# Shaping an antibody against a YgiT-type zinc finger protein

An isoleucine on a helix lay at the heart of this site, where both chains of an antibody Fv closed in around it. It belonged to our target, a YgiT-type zinc finger domain protein from the Terrabacteria group.

The target sequence: MFRCQKCKKWLKNITTETDVVYDGTIYHATNVPAKICPECGKITIYEIIQERIVQYATQRNVKNIDYAECENEEASASQLIL

The starting antibody: VH: EVQLVESGGGLVQPGGSLRLSCAASEFTISKYGMSWVRQAPGKGLEWVSVIRKDGSTNYADSVKGRFTISRDNSKNTLYLQMNSLRAEDTGVYYCARVLDNIFNYWGQGTLVTVSS VL: DIQMTQSPSSLSASVGDRVTITCQASQDISSALNWYQQKPGKAPKLLIFDAALLMTGVPSRFSASGSGTDFTFTISSLQPEDIATYYCHQNDSLPWTFGQGTRLEIK

Computed backbone of the complex, before any changes:
């Protein structure tokens, strides 16, 4: 949802840090796109992005990633390899 | 890799019934929403129905009362029961995985033709 | 119901051209706008969600922007494999609706 359920305000785009648990393992990501309610401060992260955090971390065999850097690496690889 | 494979399409007369199946692999369907989206020949995409993680469902007005979305979690399979079929139901029916109310993976589609 | 209107309905461009497709919602949907690519004979594929965020593996020549009612999808340098029909899709409110599509061809 793109409005806060409680405050009915439009959510704002931010970057944040988050942990995602997958198959008993905790993965940490920085520079993650998220939504914040400007009134109550609740932060929501798309499940698509949470899945991608796990994909990026597992592909690199690490538990900590910079999400924005992983996005940039994927974009560069797609441009060069094809 | 996530795969969705639809089946059960075919030729049926108006007023008839069909049941579409969508077998999912490489993920557990009960952990996601699942949806049907159709495309009439030469036309655009039209959302048909969704079943959410909690089992709640919604339908497009054009199919309410005639179509029923369901799933069998033990078989990892999504279904669409289509009753009282009409010519305007003709099209390719895609199974899609839903995350954040977005269709992030799609099957190949199965063709339904409703014709006398 | 929210109507999604795409422009143009079809277009023809040369390899290397910049291509722009627009999508207009009949009401404010904030950033609840997604873009799909459907190659001939294939299922749609999600390229962009939340108005501007690229799916993993989508080439950087694809981009999009917009908020509210007006949205833009751009291919910065058209490639032969980009031949497809492109759809915008709103996920703000049920029923979820698609634009009518834009068919892109190579000259």
């Amino acid at each position: 949802m793109f409005r806060c359920q409680k405050c009915k305000k439009w959510l704002k785009n931010i970057t944040t840090e988050t942990d995602v648990v997958y198959d008993g393992t905790i993965y940490h990501a920085t520079n993650v796109p998220a939504k914040i309610c400007p009134e109550c401060g609740k932060i929501t992260i798309y499940e698509i992005i949470q899945e991608r955090i796990v994909q990026y971390a597992t592909q690199r065999n690490v538990k900590n990633i910079d999400y924005a850097e992983c996005e940039n690496e994927e974009a560069s690889a797609s441009q060069l390899i094809l | 890799e996530v795969q969705l494979v639809e089946s059960g399409g075919g030729l049926v007369q108006p007023g008839g019934s069909l049941r579409l199946s969508c077998a999912a692999s490489e993920f557990t369907i009960s952990k996601y929403g699942m949806s049907w989206v159709r495309q009439a020949p030469g036309k655009g995409l039209e959302w048909v129905s969704v079943i959410r993680k909690d089992g709640s469902t919604n339908y497009a007005d054009s199919v309410k009362g005639r179509f029923t979305i369901s799933r069998d979690n033990s078989k990892n399979t999504l279904y669409l029961q289509m009753n009282s079929l009409r010519a305007e139901d003709t099209g390719v029916y895609y199974c899609a995985r839903v995350l954040d109310n977005i269709f992030n993976y799609w099957g190949q589609g199965t063709l339904v033709t409703v014709s006398s | 119901d929210i109507q999604m209107t795409q422009s143009p309905s079809s277009l023809s461009a040369s390899v290397g051209d910049r291509v722009t497709i627009t999508c207009q919602a009949s009401q404010d949907i904030s950033s609840a706008l997604n873009w799909y690519q459907q190659k001939p004979g294939k299922a749609p594929k999600l390229l962009i969600f939340d108005a501007a965020l690229l799916m993993t593996g989508v080439p950087s020549r694809f981009s999009a922007s917009g908020s509210g009612t007006d949205f833009t999808f751009t291919i910065s340098s058209l490639q032969p494999e980009d031949i497809a029909t492109y759809y915008c899709h709103q996920n703000d409110s049920l029923p979820w609706t698609f634009g009518q599509g834009t068919r892109l061809e190579i000259k």

Every structure was generated by a model, and every binding effect was predicted from those structures rather than measured. I'll mark heavy-chain residues H: and light-chain residues L:, leave target residues unprefixed, and number each chain sequentially.

That isoleucine was I48, and around it sat H:L99, H:I102, L:F49 and L:M55. The heavy chain also met the acidic E47 and E51, while the light chain reached F2, W10, K35, Y46 and R52. Each round edited the best design so far, which I'll call the incumbent.

## Round 1

With H:D100V, H:I102V, L:A32L and L:D50A, the modelled complex seemed far more loosely bound.

No reliable pose emerged, so consider what was removed. H:D100 had hydrogen-bonded to the backbone of E47 and I48, and L:D50 to Y46, alongside a salt bridge with K35. Valine and alanine side chains could supply none of that. The other edits altered residues touching I48 and F2, so the blame could not be divided.

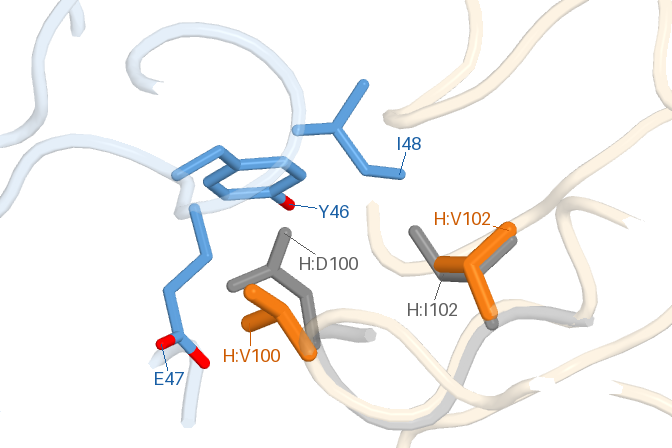
H:D100V and H:I102V laid onto the earlier pose, with old side chains gray, new ones orange, and target Y46, E47 and I48 blue. Throughout, dashed lines are the polar contacts of just the one model drawn; the description keeps to bonds found in a majority of the models.

## Round 2

The predicted verdict on H:K53P, L:A32S, L:A52D and L:L94D was reduced binding.

Proline at H:53, in CDR-H2, gave up a salt bridge with E47. Serine at L:32 still rested against F2, and the other two positions had no lasting target contact before or after. The lost charge pair was the likeliest cause, though it was never tested alone.

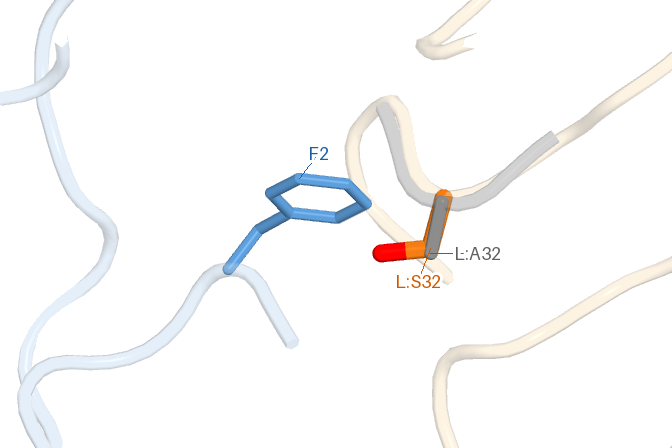
L:A32S beside target F2.

## Round 3

In terms of predicted binding, L:D50W made the antibody superior to the incumbent, and the edit was carried forward.

This CDR-L2 position traded its polar bonds to K35 and Y46 for a broad ring lying against F2, Y46, I48 and I49. Burying that hydrophobic patch plausibly paid for the exchange. The pose also shifted: L:D92 gained a backbone hydrogen bond with M1, and L:T56 reached Q55, while H:I102 left I48 and L:S31 let go of K35.

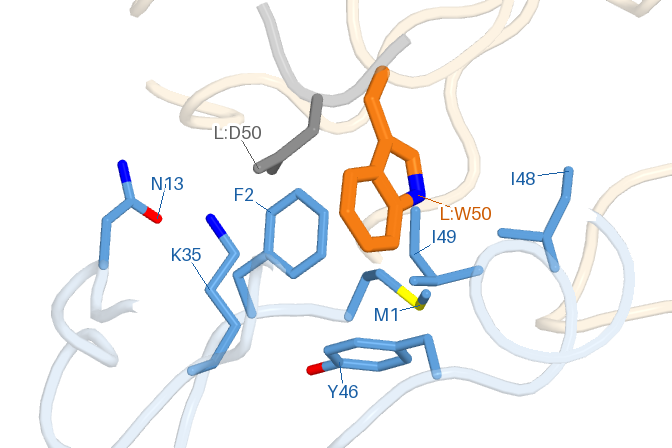
L:D50W among target F2, K35, Y46, I48 and I49.

## Round 4

With L:L54P and L:D92L, the predicted complex seemed more loosely bound.

Proline at L:54 kept the backbone hydrogen bond to R52. In CDR-L3, leucine at L:92 exchanged the bonds to M1 for packing against F2 and W10, while L:W50 lost I48 and touched K35. Perhaps the new packing disturbed the arrangement that suited the tryptophan.

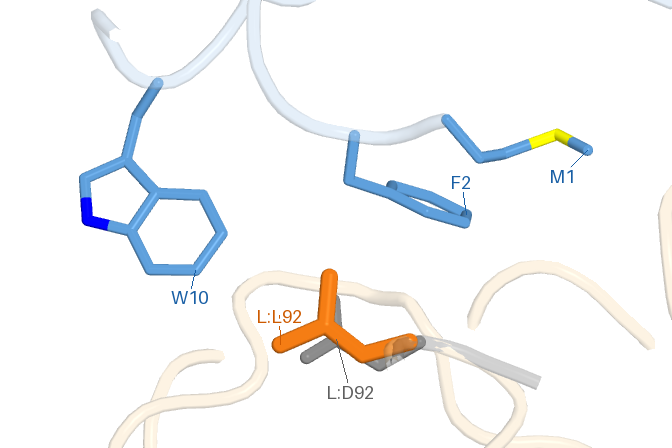
L:D92L near target M1, F2 and W10.

## Round 5

The computed verdict on H:D100F and L:L54F was greatly reduced binding.

The antibody could not be placed with confidence. As in round 1, a hydrophobic side chain replaced the CDR-H3 aspartate that bonded to the backbone of E47 and I48. Aspartate often caps the start of a helix, which might have outweighed repulsion from E47. But L:54, beside R52, had changed too.

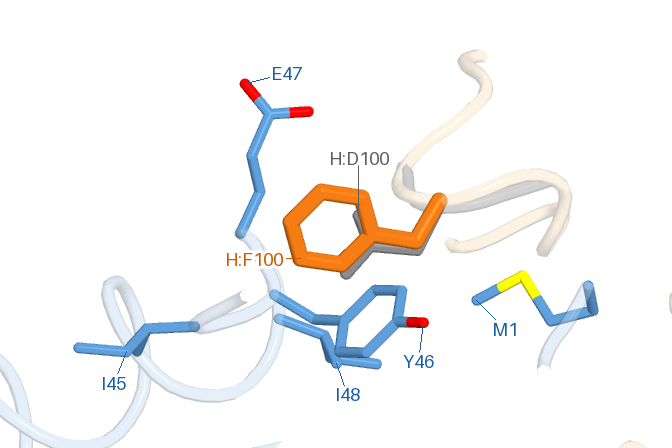
H:D100F laid onto the earlier pose, beside target Y46, E47 and I48.

## Round 6

For binding the target, L:D92L alone was predicted to make the antibody far inferior to the incumbent.

Again the leucine abandoned M1 for F2 and W10, and again L:W50 swapped I48 for K35. This time the cost belonged to one edit, at least with tryptophan at L:50. The contacts did not explain why the loss was milder when L:L54P came along.

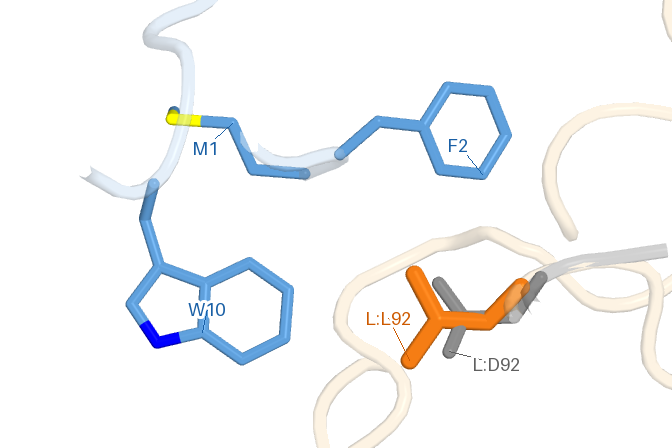
L:D92L with target M1, F2 and W10.

## Round 7

With L:W50I and L:D92M, the complex was predicted to be much more loosely bound.

There was no trustworthy pose to inspect. Isoleucine probably could not span the patch from F2 to I49 as tryptophan had, and methionine may have disrupted the bonding to M1. Either or both could have mattered.

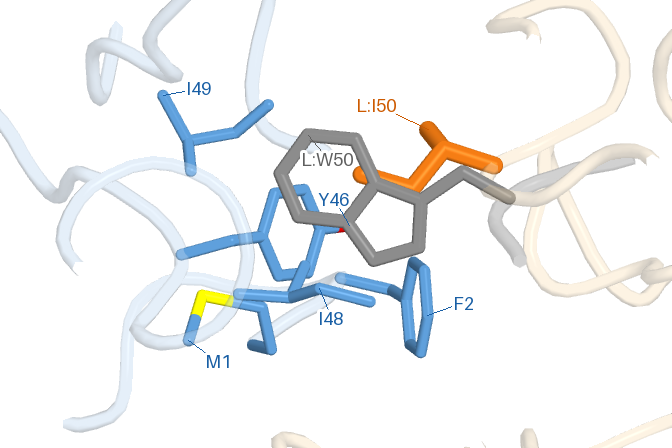
L:W50I with target F2, Y46, I48 and I49.

## Round 8

The verdict on H:L99K and L:L53P was sharply reduced binding in the prediction.

Again no dependable pose appeared. H:L99 had nestled against E47, I48 and E51. Lysine might have suited the glutamates, but it would also have put a charge against hydrophobic I48. L:L53 had only grazed R52 and E71, though proline there could have distorted CDR-L2.

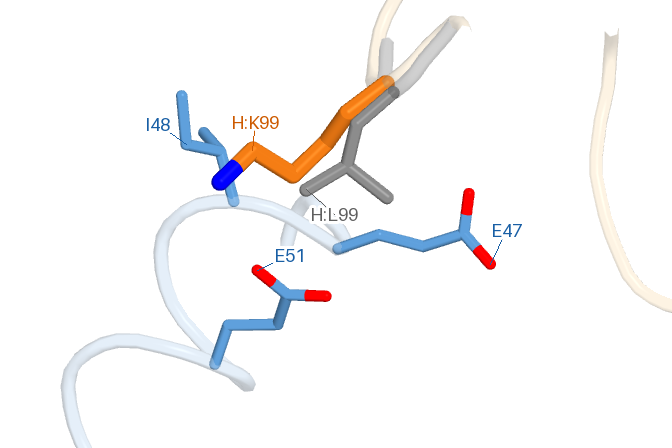
H:L99K laid onto the earlier pose, near target E47, I48 and E51.

## Round 9

In terms of modelled binding, L:W50F and L:D92L left the antibody inferior to the incumbent.

Phenylalanine held on to F2, Y46 and I48 but no longer reached I49, and the leucine again exchanged M1 for F2 and W10. L:S31 regained its hydrogen bond to K35, and L:S60 found Q79. The setback was smaller than in round 6, suggesting that the leucine's value depended on what occupied L:50.

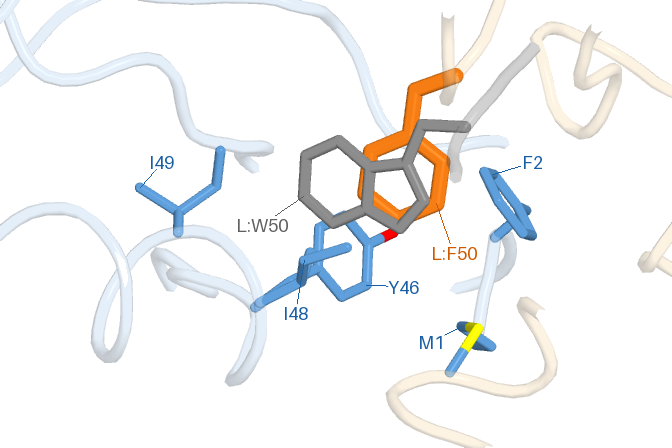
L:W50F with target F2, Y46, I48 and I49.

## Round 10

With L:W50D and L:D92L, the modelled complex seemed more tightly bound, and this design became the incumbent.

The pose shifted, and the restored aspartate recovered its salt bridge with K35 and hydrogen bond to Y46. H:I102 returned to I48, L:S31 to K35 and L:F49 to Y46. Meanwhile L:L92 released M1 and covered F2 and W10.

Notice that this was simply the starting antibody plus L:D92L. The edit that hurt alongside tryptophan helped alongside aspartate, presumably because this pose accommodated both the polar network and the leucine's packing against two aromatic rings.

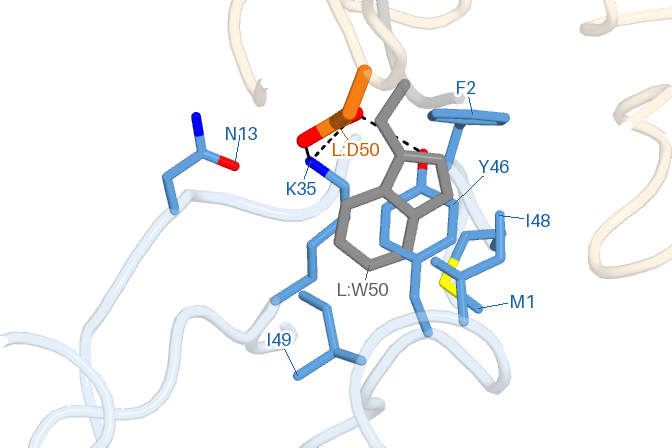
L:W50D among target F2, K35, Y46, I48 and I49.

## Round 11

The predicted verdict on H:I102Y was much weaker binding.

This CDR-H3 residue left I48 to lie against Y46 and hydrogen-bond to it, while L:M55 picked up contact with I48. A new hydrogen bond was evidently no guarantee. The compact isoleucine probably fitted this hydrophobic spot better than a large ring with a polar tip.

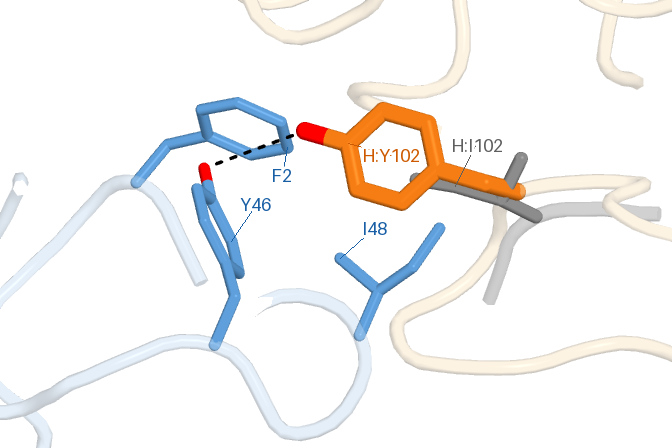
H:I102Y near target F2, Y46 and I48.

## Round 12

In expected binding, H:I102F and L:D28L made the antibody inferior to the incumbent.

Phenylalanine, unlike tyrosine, stayed on I48, but leucine at L:28 in CDR-L1 lost the aspartate's contact with W10. Gains from L:M55 to I48 and from L:G57 to S78 did not compensate. Extra bulk at H:102, the lost W10 contact, or both may have been responsible.

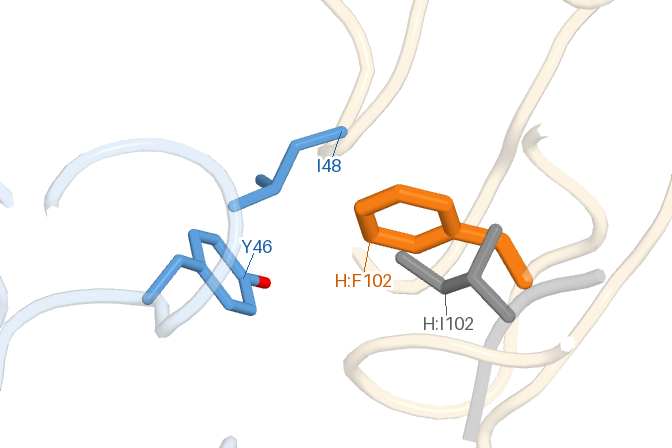
H:I102F beside target Y46 and I48.

## Round 13

With L:D28N, L:L54P, L:T56R and L:S93G, the computed complex seemed more tightly bound, and all four edits were kept.

Threonine at L:56 had hydrogen-bonded to R52. Arginine stretched along R52 and Y56, hydrogen-bonded to Q55 and Q59, and formed a salt bridge with E74. Its long stem and charged tip offered the most plausible explanation, although no variant isolated it. L:P54 lost the backbone bond to R52, L:N28 only brushed W10, and L:93 still made no lasting contact.

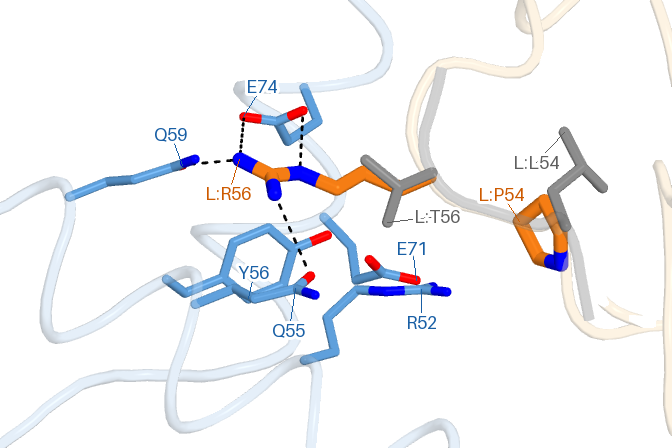
L:T56R and L:L54P with target R52, Q55, Y56, Q59, E71 and E74.

## Round 14

The computed verdict on H:I102A, L:A32G, L:P54L and L:R56T was greatly reduced binding.

Three side chains shrank and nearly lost their partners: H:A102 at I48, L:G32 at F2, and L:T56 at the helical surface arginine had covered. L:N91 also came away from F2. L:L54 recovered its backbone bond to R52, but the combined losses apparently outweighed that.

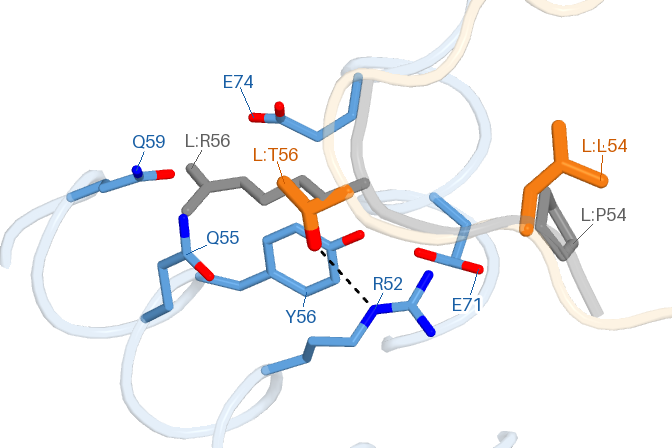
L:R56T and L:P54L with target R52, Q55, Y56, Q59, E71 and E74.

## Round 15

In terms of predicted binding, H:Y32S and L:R56W put the antibody roughly on par with the incumbent, which stayed in place.

Serine in CDR-H1 dropped the tyrosine's hydrogen bond to E51. Tryptophan gave up arginine's polar bonds but lay against R52, Q55 and Q79. Broad packing may therefore have substituted for those bonds, and the H:Y32 contact looked dispensable in this pairing.

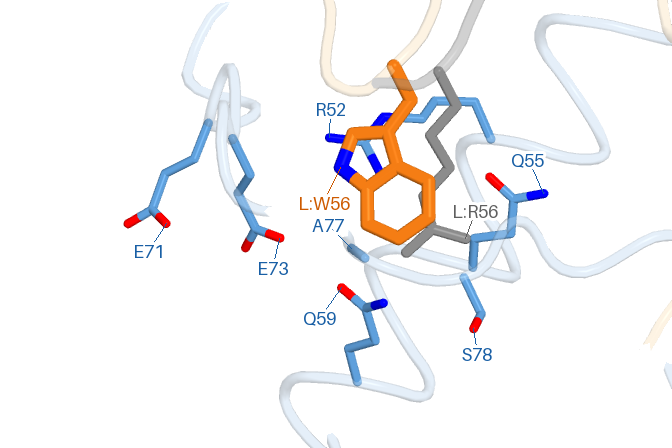
L:R56W near target R52, Q55, Q59 and S78.

## What the predictions favored

The best design came from round 13. It carried L:D28N, L:L54P, L:T56R, L:D92L and L:S93G, with the heavy chain unchanged. Its interface was modelled confidently, and it was predicted to bind far better than the starting antibody.

The final sequence: VH: EVQLVESGGGLVQPGGSLRLSCAASEFTISKYGMSWVRQAPGKGLEWVSVIRKDGSTNYADSVKGRFTISRDNSKNTLYLQMNSLRAEDTGVYYCARVLDNIFNYWGQGTLVTVSS VL: DIQMTQSPSSLSASVGDRVTITCQASQNISSALNWYQQKPGKAPKLLIFDAALPMRGVPSRFSASGSGTDFTFTISSLQPEDIATYYCHQNLGLPWTFGQGTRLEIK

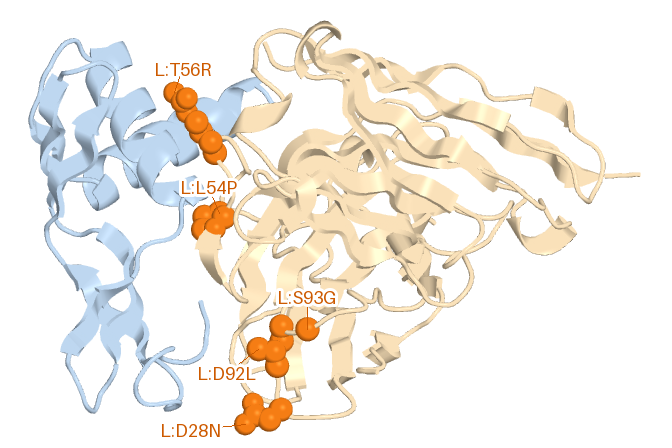
The whole final complex, with the target pale blue, the antibody pale orange and side chains that differ from the start as orange spheres.

So what did this target want? At the centre, the predictions favored aliphatic H:L99 and H:I102 against I48, supported by L:F49 and L:M55. The best design also kept aspartate at H:100 for the helix backbone, with basic H:K53 and H:R97 opposite E47 and E51.

On the flanks, they favored leucine at L:92 against F2 and W10, provided that aspartate at L:50 held K35 and Y46. They also favored a long or broad side chain at L:56, arginine or possibly tryptophan, along R52 and Q55.

They argued against tyrosine at H:102, and against pairing L:L92 with an aromatic residue at L:50. More tentatively, since these edits came in groups, they discouraged a hydrophobic residue at H:100, a charge at H:99, losing the lysine at H:53, and trimming the side chains that reached I48, F2 and R52.